# Reading a minibinder's interface with a DUF3090 family protein

The target is a DUF3090 family protein from Actinomycetota.

Target sequence: MSELEVTPEIFTADYVGSPGERAFYVQVRGSFGTHSYEIEKQQVRALADKLRELLVMVDSGDTVLEAEAARDPALALESPVEPDWRVGTIGLAYDEDTDTIMVLLQPPDVEDPSLDEPATPLEQEPVGSEETELHRLHLRRDQVRAFVLHATSIVSEGRPTCQLCGLPMDPGGHVCPANNGHRKPT

Starting binder sequence: QSSKEVVEELIEKGKGAFVKYLMETYKDWTLRAIFVPPSFTVKEIMKKAREEAKKVTKNEELRKAMKVLILLPKPEYKSGYLSVFIFIPKESN

Predicted structure:
């Protein structure tokens, strides 16, 4: 079992690359060094949204709802970005006793949740099923607030996804394969 | 509610590596799984979790010590339910 359990000094998300080719990352930094994880844009958005909801619940005086989302230079990615793995599972927990927020990250499950590989029960137990990559991040409320405002800003910088075909919408360049080139303004 | 059925089947068959890890970590605790629409807020999730904990024990100190883990939807299952695992300590002998 491969585990990491850390209390980061920095918890952030950002992307590198040009529009249409952006790669998103989560990164933590501290005395343990740096760990980065490749992640999808919609996973960053979902994480920021749920962390925002968690803050509102646990801190009735929290101002995260009143603050405008903006990039924070202190949360810039440390370069070069060398991801440990791609994020599959994201878990959230709040520990009331220690007043800490836990973010749990795990790569995609090697036991694919799809049941499209027919086999006997014995043949369905892969050799690596006993080995689990699991990274647990213990975060203070102020770290989570900073992450939420920064991450919300960076996910809003990307081009919207076409609701018909799922491809990114370039300004003036998107020809939708599912619909006669129809696209939203902006 | 197909995502709920998939998760319950994985738990029953012991095939979800992530769920197996959680069950091993909290093996001496009572586990409950609930699945809520993606529109549920964290506050609503925690209310639902407290309701489930009341079905497990009348001991308020054990319910206050519960741990709640919220799993976000995977990108390929955006319209799927949120998975919520609730761990409640057992009474001391």
């Amino acid at each position: 079992m491969s585990e990491l359990e850390v209390t980061p000094e920095i918890f952030t998300a950002d992307y590198v690359g040009s529009p249409g080719e952006r790669a998103f990352y989560v990164q933590v930094r501290g005395s343990f060094g740096t760990h980065s994880y490749e992640i999808e844009k919609q996973q960053v958005r979902a994480l920021a949204d749920k962390l925002r909801e968690l803050l509102v619940m646990v801190d009735s005086g929290d101002t995260v709802l009143e603050a405008e989302a903006a990039r924070d230079p202190a949360l810039a990615l440390e370069s070069p970005v060398e991801p440990d793995w791609r994020v599959g599972t994201i878990g959230l927990a709040y520990d009331e006793d220690t007043d800490t927020i836990m973010v749990l990250l795990q790569p995609p499950d090697v036991e694919d949740p799809s049941l499209d590989e027919p086999a006997t029960p014995l043949e369905q137990e892969p050799v690596g099923s006993e080995e689990t990559e699991l990274h647990r991040l213990h975060l203070r409320r102020d770290q989570v607030r900073a992450f939420v405002l920064h991450a919300t800003s960076i996910v809003s910088e990307g081009r919207p996804t076409c609701q018909l075909c799922g491809l990114p919408m370039d300004p003036g360049g998107h020809v939708c394969p599912a619909n006669n080139g129809h696209r939203k303004p902006t | 509610q197909s995502s709920k059925e998939v998760v319950e089947e994985l738990i029953e068959k012991g095939k979800g590596a992530f769920v197996k890890y959680l069950m091993e970590t909290y093996k001496d605790w009572t586990l409950r799984a609930i699945f809520v629409p993606p529109s549920f807020t964290v506050k609503e999730i925690m209310k639902k979790a407290r309701e489930e904990a009341k079905k497990v024990t009348k001991n308020e100190e054990l319910r206050k010590a519960m741990k709640v883990l919220i799993l976000l939807p995977k990108p390929e299952y955006k319209s799927g339910y949120l998975s919520v695992f609730i761990f409640i300590p057992k009474e001391s002998n």

All structures and binding effects described here are computed predictions, not measurements.

## 1. Y21T

Does the binder's second helix need the tyrosine ring at position 21?

Prediction: Y21T ranks level with the starting design, which remains the incumbent, the best design so far. Tyrosine rests against target M1, E3 and L134 and hydrogen-bonds to E3. Threonine reaches only M1, so the other contacts appear dispensable here.

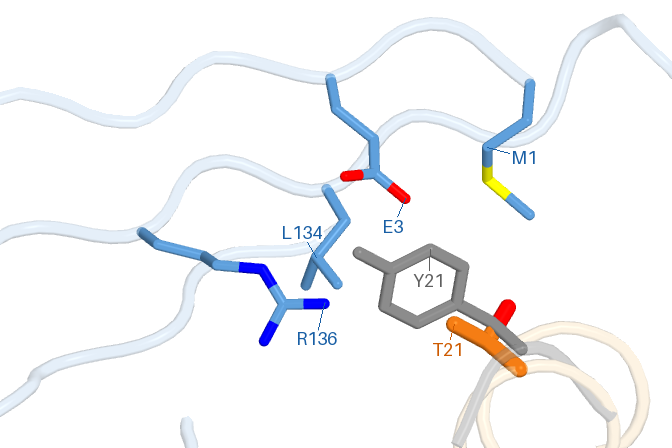
Y21T beside target M1, E3 and L134, with the old side chain gray, the new one orange and target residues blue. Each close-up shows one of several predicted models, with close polar atoms joined by dashes; the text goes by what most predictions agree on, which may be fewer bonds.

## 2. V42E, K67Y and L69P

What happens when V42E in the binder's third helix joins K67Y and L69P in its second strand?

Prediction: This mutant is predicted to bind far worse and is dropped. V42 had leaned on target E53, L54 and M57, K67 had grazed target D95 and D97, and L69 had covered target G91 and L92. Now the binder cannot be placed reliably. Proline may distort the strand that pairs with the target, but no single substitution can be blamed.

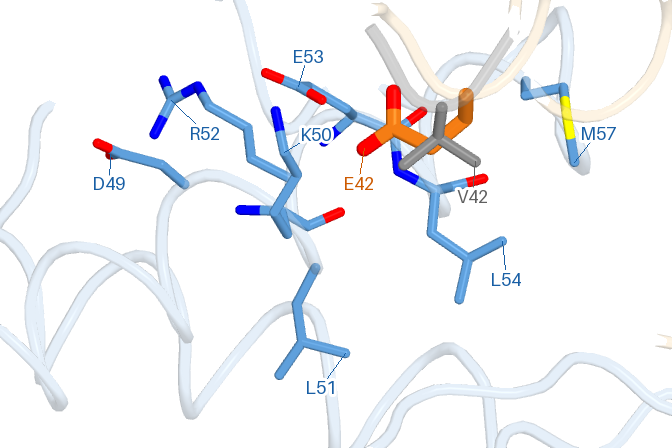
V42E laid onto the earlier design's pose, near target E53, L54 and M57.

## 3. M46A

What does shortening binder M46 to alanine do in the third helix?

Prediction: M46A leaves the ranking about unchanged and is not kept. Both side chains touch target M57, so a methyl group seems sufficient.

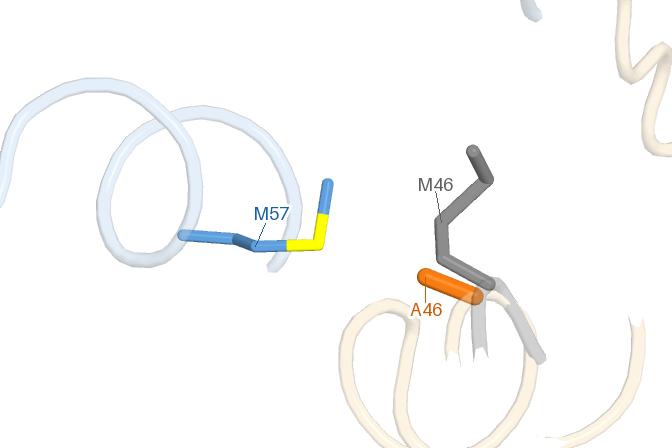
M46A beside target M57.

## 4. L72N

Can asparagine, similar in size but polar, replace L72 in the binder's second strand?

Prediction: L72N ranks far lower, and the incumbent stays. Leucine nestles among target A46, L47, K50 and I90 while its backbone hydrogen-bonds to that of I90. With asparagine, no dependable binding arrangement emerges. An amide probably pays heavily for leaving water to enter this largely nonpolar site.

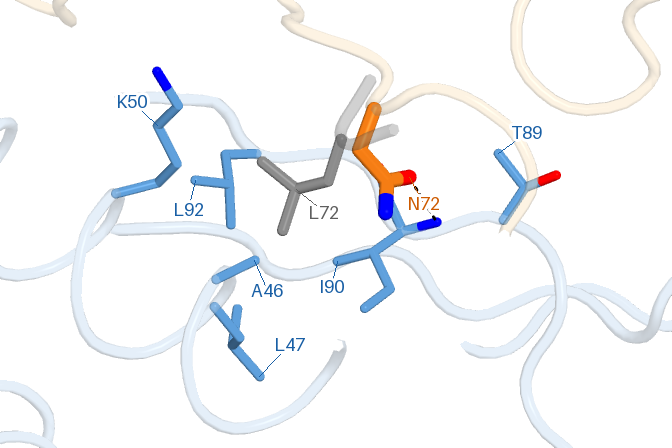
L72N with target A46, L47, K50 and I90.

## 5. K74G

What follows if K74, in the loop after that binder strand, becomes glycine?

Prediction: K74G is predicted to bind better and becomes the incumbent. Lysine only brushed target G88 and T89, and glycine lightly touches these and Q43. The binder shifts, bringing its F18 onto target G91 and taking its L72 off target L47. Shedding a long, charged side chain that contributed little may let the loop settle more comfortably.

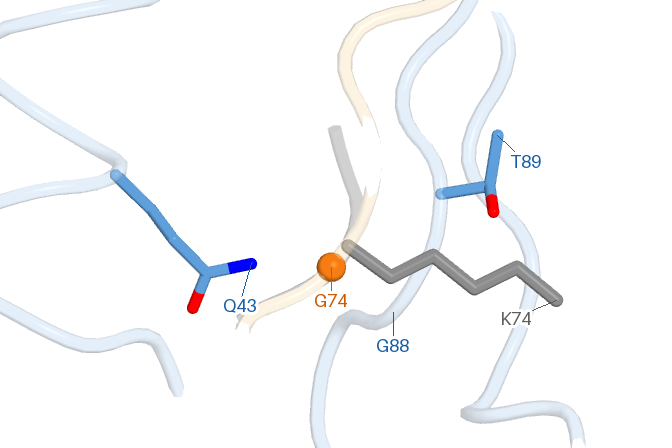
K74G near target Q43, G88 and T89, with the old binder laid onto the new pose.

## 6. K15Q

How does neutral glutamine compare with K15 at the start of the binder's second helix?

Prediction: K15Q ranks about the same and is set aside. A hydrogen bond to the backbone of target E111 gives way to one with target T89, and a shift brings binder L69 against target A93. The exchange appears roughly even.

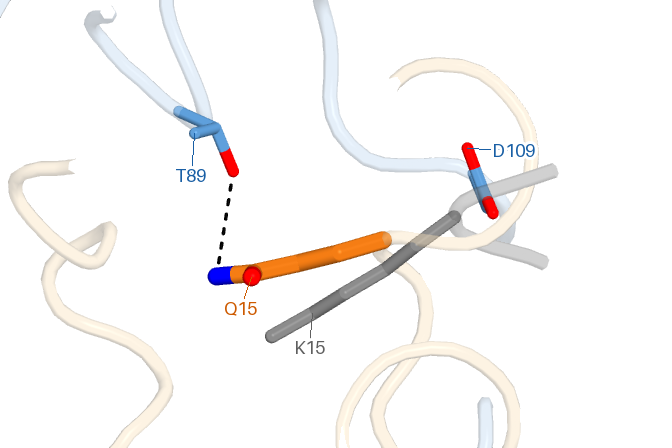
K15Q near target T89 and D109, with the old binder laid onto the new pose.

## 7. L69F

How does the binder's second strand respond when L69 becomes phenylalanine?

Prediction: L69F ranks higher and is carried forward with K74G. Leucine lay against target G91, whereas the ring reaches target A93 and L104, plausibly covering the nonpolar face of the sheet more fully. Elsewhere, binder F18 trades packing against target Q106 for a backbone hydrogen bond to it. The backbone of binder P38 also bonds to target K50, and binder E76 meets target P113.

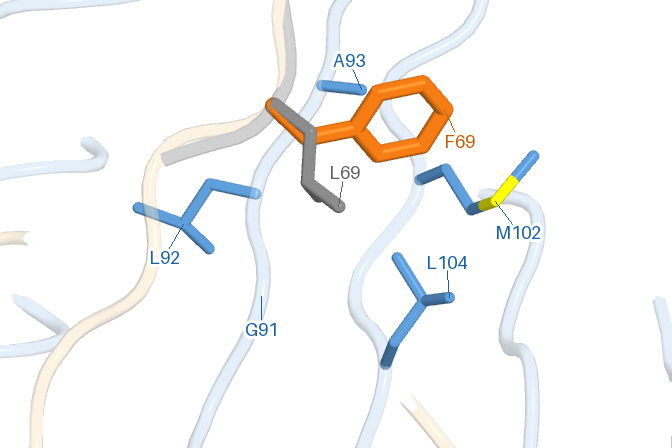
L69F with target G91, A93 and L104.

## 8. K15Q

With F69 in place, does the binder respond differently to K15Q?

Prediction: Again K15Q makes no clear difference, and the incumbent holds. Lysine has no steady partner here, and glutamine merely skims target T89, Q106 and D109. Binder E76 and K78 lose contacts with target P108, P113 and D116 at no evident net cost.

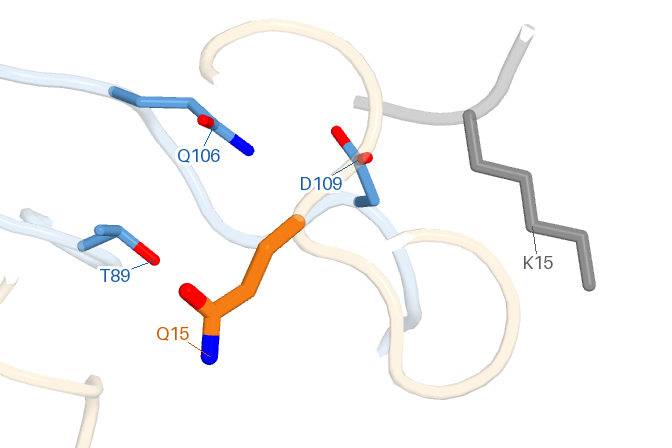
K15Q near target T89, Q106 and D109, with the old binder laid onto the new pose.

## 9. L10A

Does trimming L10 to alanine in the binder's first helix matter?

Prediction: L10A is predicted to bind about as well and is not adopted. Neither residue steadily touches the target, yet the binder moves. The backbones of its G14 and A17 gain hydrogen bonds to target Q106, and its K15 meets target T89. Contacts lost by binder P38 and E76 may offset those gains.

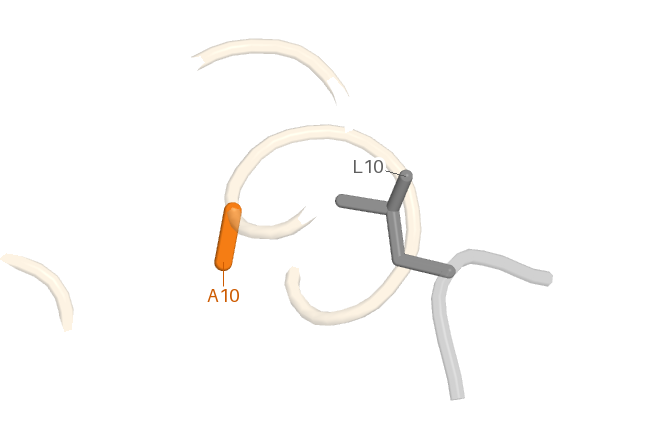
L10A with the old binder laid onto the new pose and no target residue close enough to draw.

## 10. L10A, F35Q and E76S

What if L10A comes with F35Q in the binder's first strand and E76S in a binder loop?

Prediction: Together they rank alongside the incumbent, which stays. Binder positions 10 and 35 lack steady target contacts before and after. E76 lay against target P108 and P113, while serine touches and hydrogen-bonds to target D112. The bonds from binder G14 and A17 to target Q106 reappear, but binder L71 and K78 lose contacts.

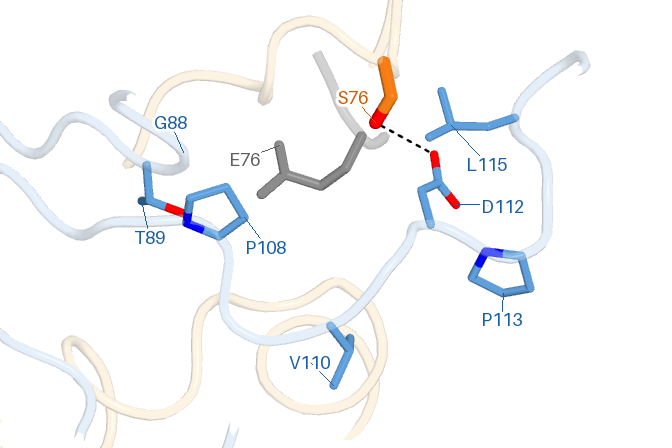
E76S with target P108, D112 and P113.

## 11. K15Q, F18I and P38K

How do K15Q and F18I in the binder's second helix fare alongside the loop substitution P38K?

Prediction: Better binding is predicted, and all three enter the incumbent. Q15 rests on target T89, where lysine had no steady contact. F18 covered target G91, L104 and L134, whereas I18 sits against target T89, I90, L104 and Q106, keeping the backbone bond to Q106. K38 only grazes target K50, losing proline's backbone bond to it.

As the binder shifts, the backbones of its G14 and A17 bond to target Q106, and G14 also bonds to the backbone of target D109. The smaller isoleucine may let the helix seat more closely. K15Q alone was neutral, but neither other substitution is isolated, so the credit belongs to the combination.

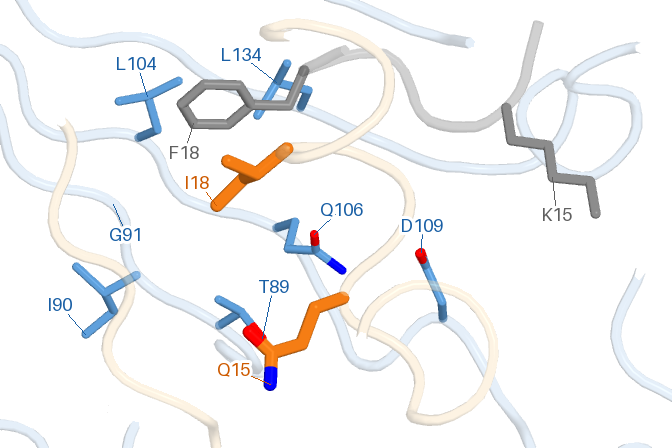
F18I and K15Q with target T89, I90, L104 and Q106.

## 12. V42N

Can the binder's third helix take a polar asparagine in place of V42?

Prediction: V42N ranks about even, so valine stays. Asparagine gives up packing against target L54 and M57, keeps the contacts with target E53 and hydrogen-bonds to the backbone of target K50. That bond may compensate for the lost packing.

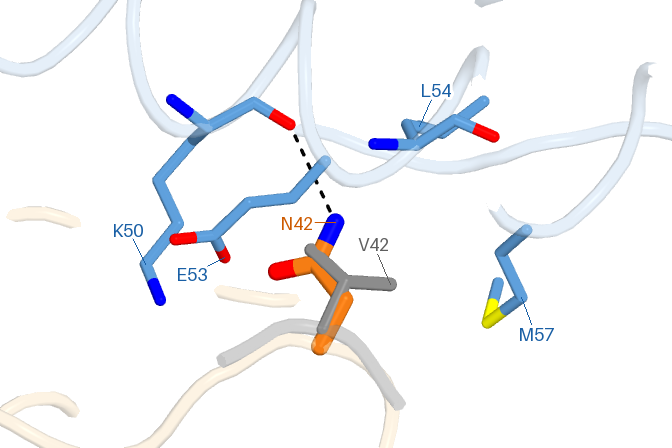
V42N with target K50, E53, L54 and M57.

## 13. K67I

What happens when isoleucine removes the charge of binder K67?

Prediction: Predicted binding hardly changes with K67I, and it is not retained. Lysine's salt bridge to target D97 disappears and isoleucine finds no steady partner, though binder F69 gains contact with target M102. The bridge seems to add little, as is common when water competes for the charges.

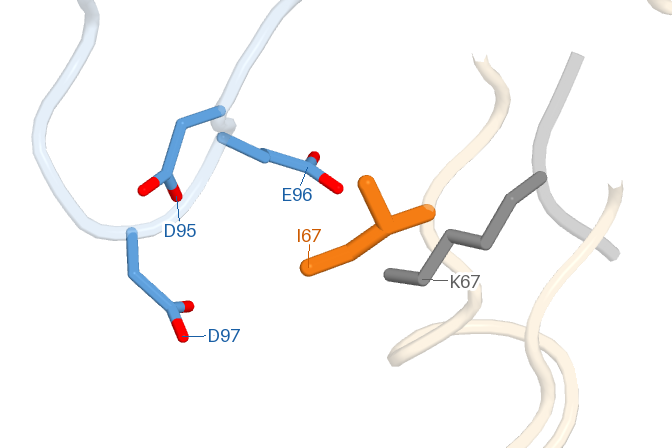
K67I near target D95, E96 and D97.

## 14. I70L

Does side-chain branching matter when I70, in the binder's second strand, becomes leucine?

Prediction: I70L roughly ties with the incumbent and does not replace it. Leucine adds contact with target K50, and both residues make the same backbone hydrogen bond with target L92. That strand pairing probably counts for more than the branching.

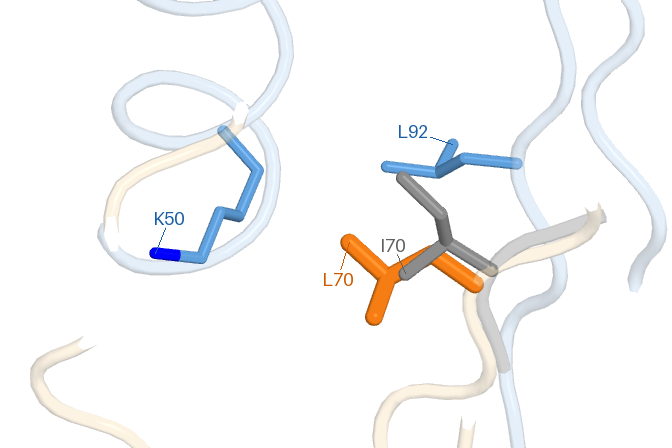
I70L beside target K50 and L92.

## 15. M46Q

How does polar glutamine fare in place of binder M46?

Prediction: M46Q ranks much the same, and methionine remains. Glutamine still lies against target M57, and binder K67 gains a salt bridge to target D95. Together with the alanine mutant, this suggests a permissive position.

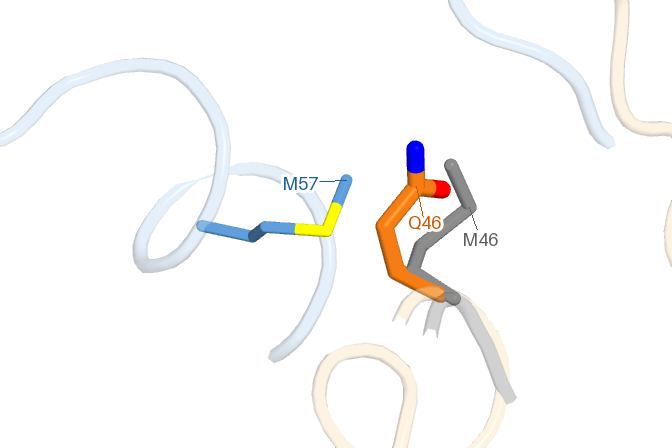
M46Q beside target M57.

## 16. I45R

What does a charged arginine do in place of I45 in the binder's third helix?

Prediction: No clear change is predicted for I45R, which is left behind. Isoleucine scarcely reached target K50. Arginine lies against it and forms a salt bridge with target E53. The neighboring positive charges, and the loss of binder F40's backbone bond to K50, may cancel the benefit.

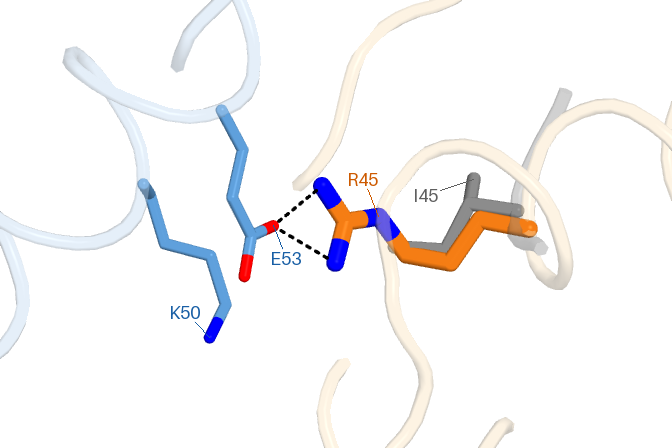
I45R with target K50 and E53.

## 17. G14A

What comes of adding a methyl group at G14, just before the binder's second helix?

Prediction: G14A is predicted to bind far worse and is rejected. Glycine's backbone hydrogen-bonded to target Q106 and D109. Alanine has no steady target contact, and the binder adopts a different pose. The turn may need a backbone shape that glycine adopts most easily, or may lack room for a side chain.

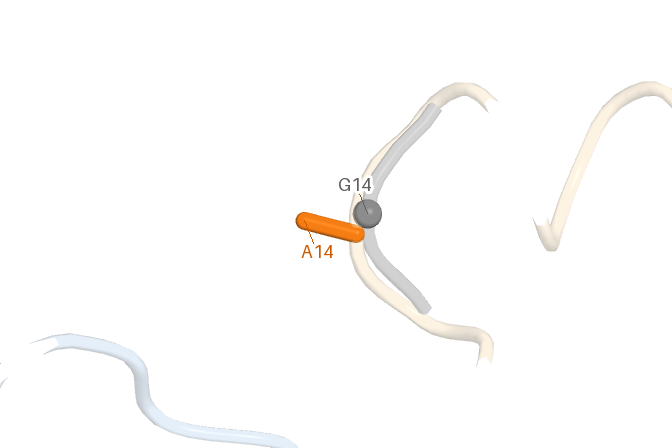
G14A with the old binder laid onto the new pose and no target residue close enough to draw.

## 18. G74P

Can rigid proline stand in for the binder's flexible G74?

Prediction: G74P ranks on a par with the incumbent, so glycine stays. Glycine's light touches on target Q43, G88 and T89 give way to firmer packing against G88. Binder E76 leaves target P108 and forms a salt bridge with target R86. Since proline serves about equally well, the earlier gain here probably came from removing lysine rather than adding flexibility.

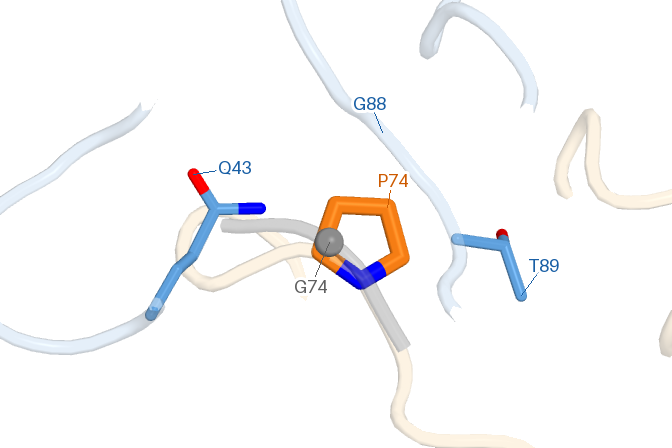
G74P near target Q43, G88 and T89.

## The overall best design

The design from mutant 11 carries K15Q, F18I, P38K, L69F and K74G, and is predicted to bind far better than the start, with a confidently modelled interface.

Final binder sequence: QSSKEVVEELIEKGQGAIVKYLMETYKDWTLRAIFVPKSFTVKEIMKKAREEAKKVTKNEELRKAMKVFILLPGPEYKSGYLSVFIFIPKESN

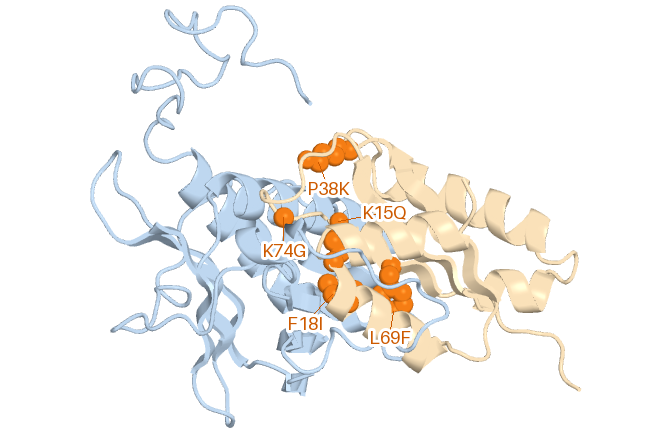
The final complex, with the target pale blue, the binder pale orange and side chains that differ from the start as orange spheres.

## What this target wants from a binder

The predictions favor a binder strand that pairs its backbone at positions 70 and 72 with target L92 and I90. They favor leucine at 72, tucked between the target's helix and strand, and phenylalanine at 69 over target A93 and L104. Either isoleucine or leucine suits binder position 70, and glycine or proline suits 74.

Near target Q106 and D109, they favor glycine at binder position 14, with Q15 and I18 supported only as a set with K38. Binder positions 21, 42, 45, 46 and 67 touch the target but tolerate the single substitutions tried, and added salt bridges bring no clear predicted gain.

The predictions argue against alanine at binder position 14, polar asparagine at 72, lysine at 74, and the combination of V42E, K67Y and L69P, which puts a proline in the pairing strand.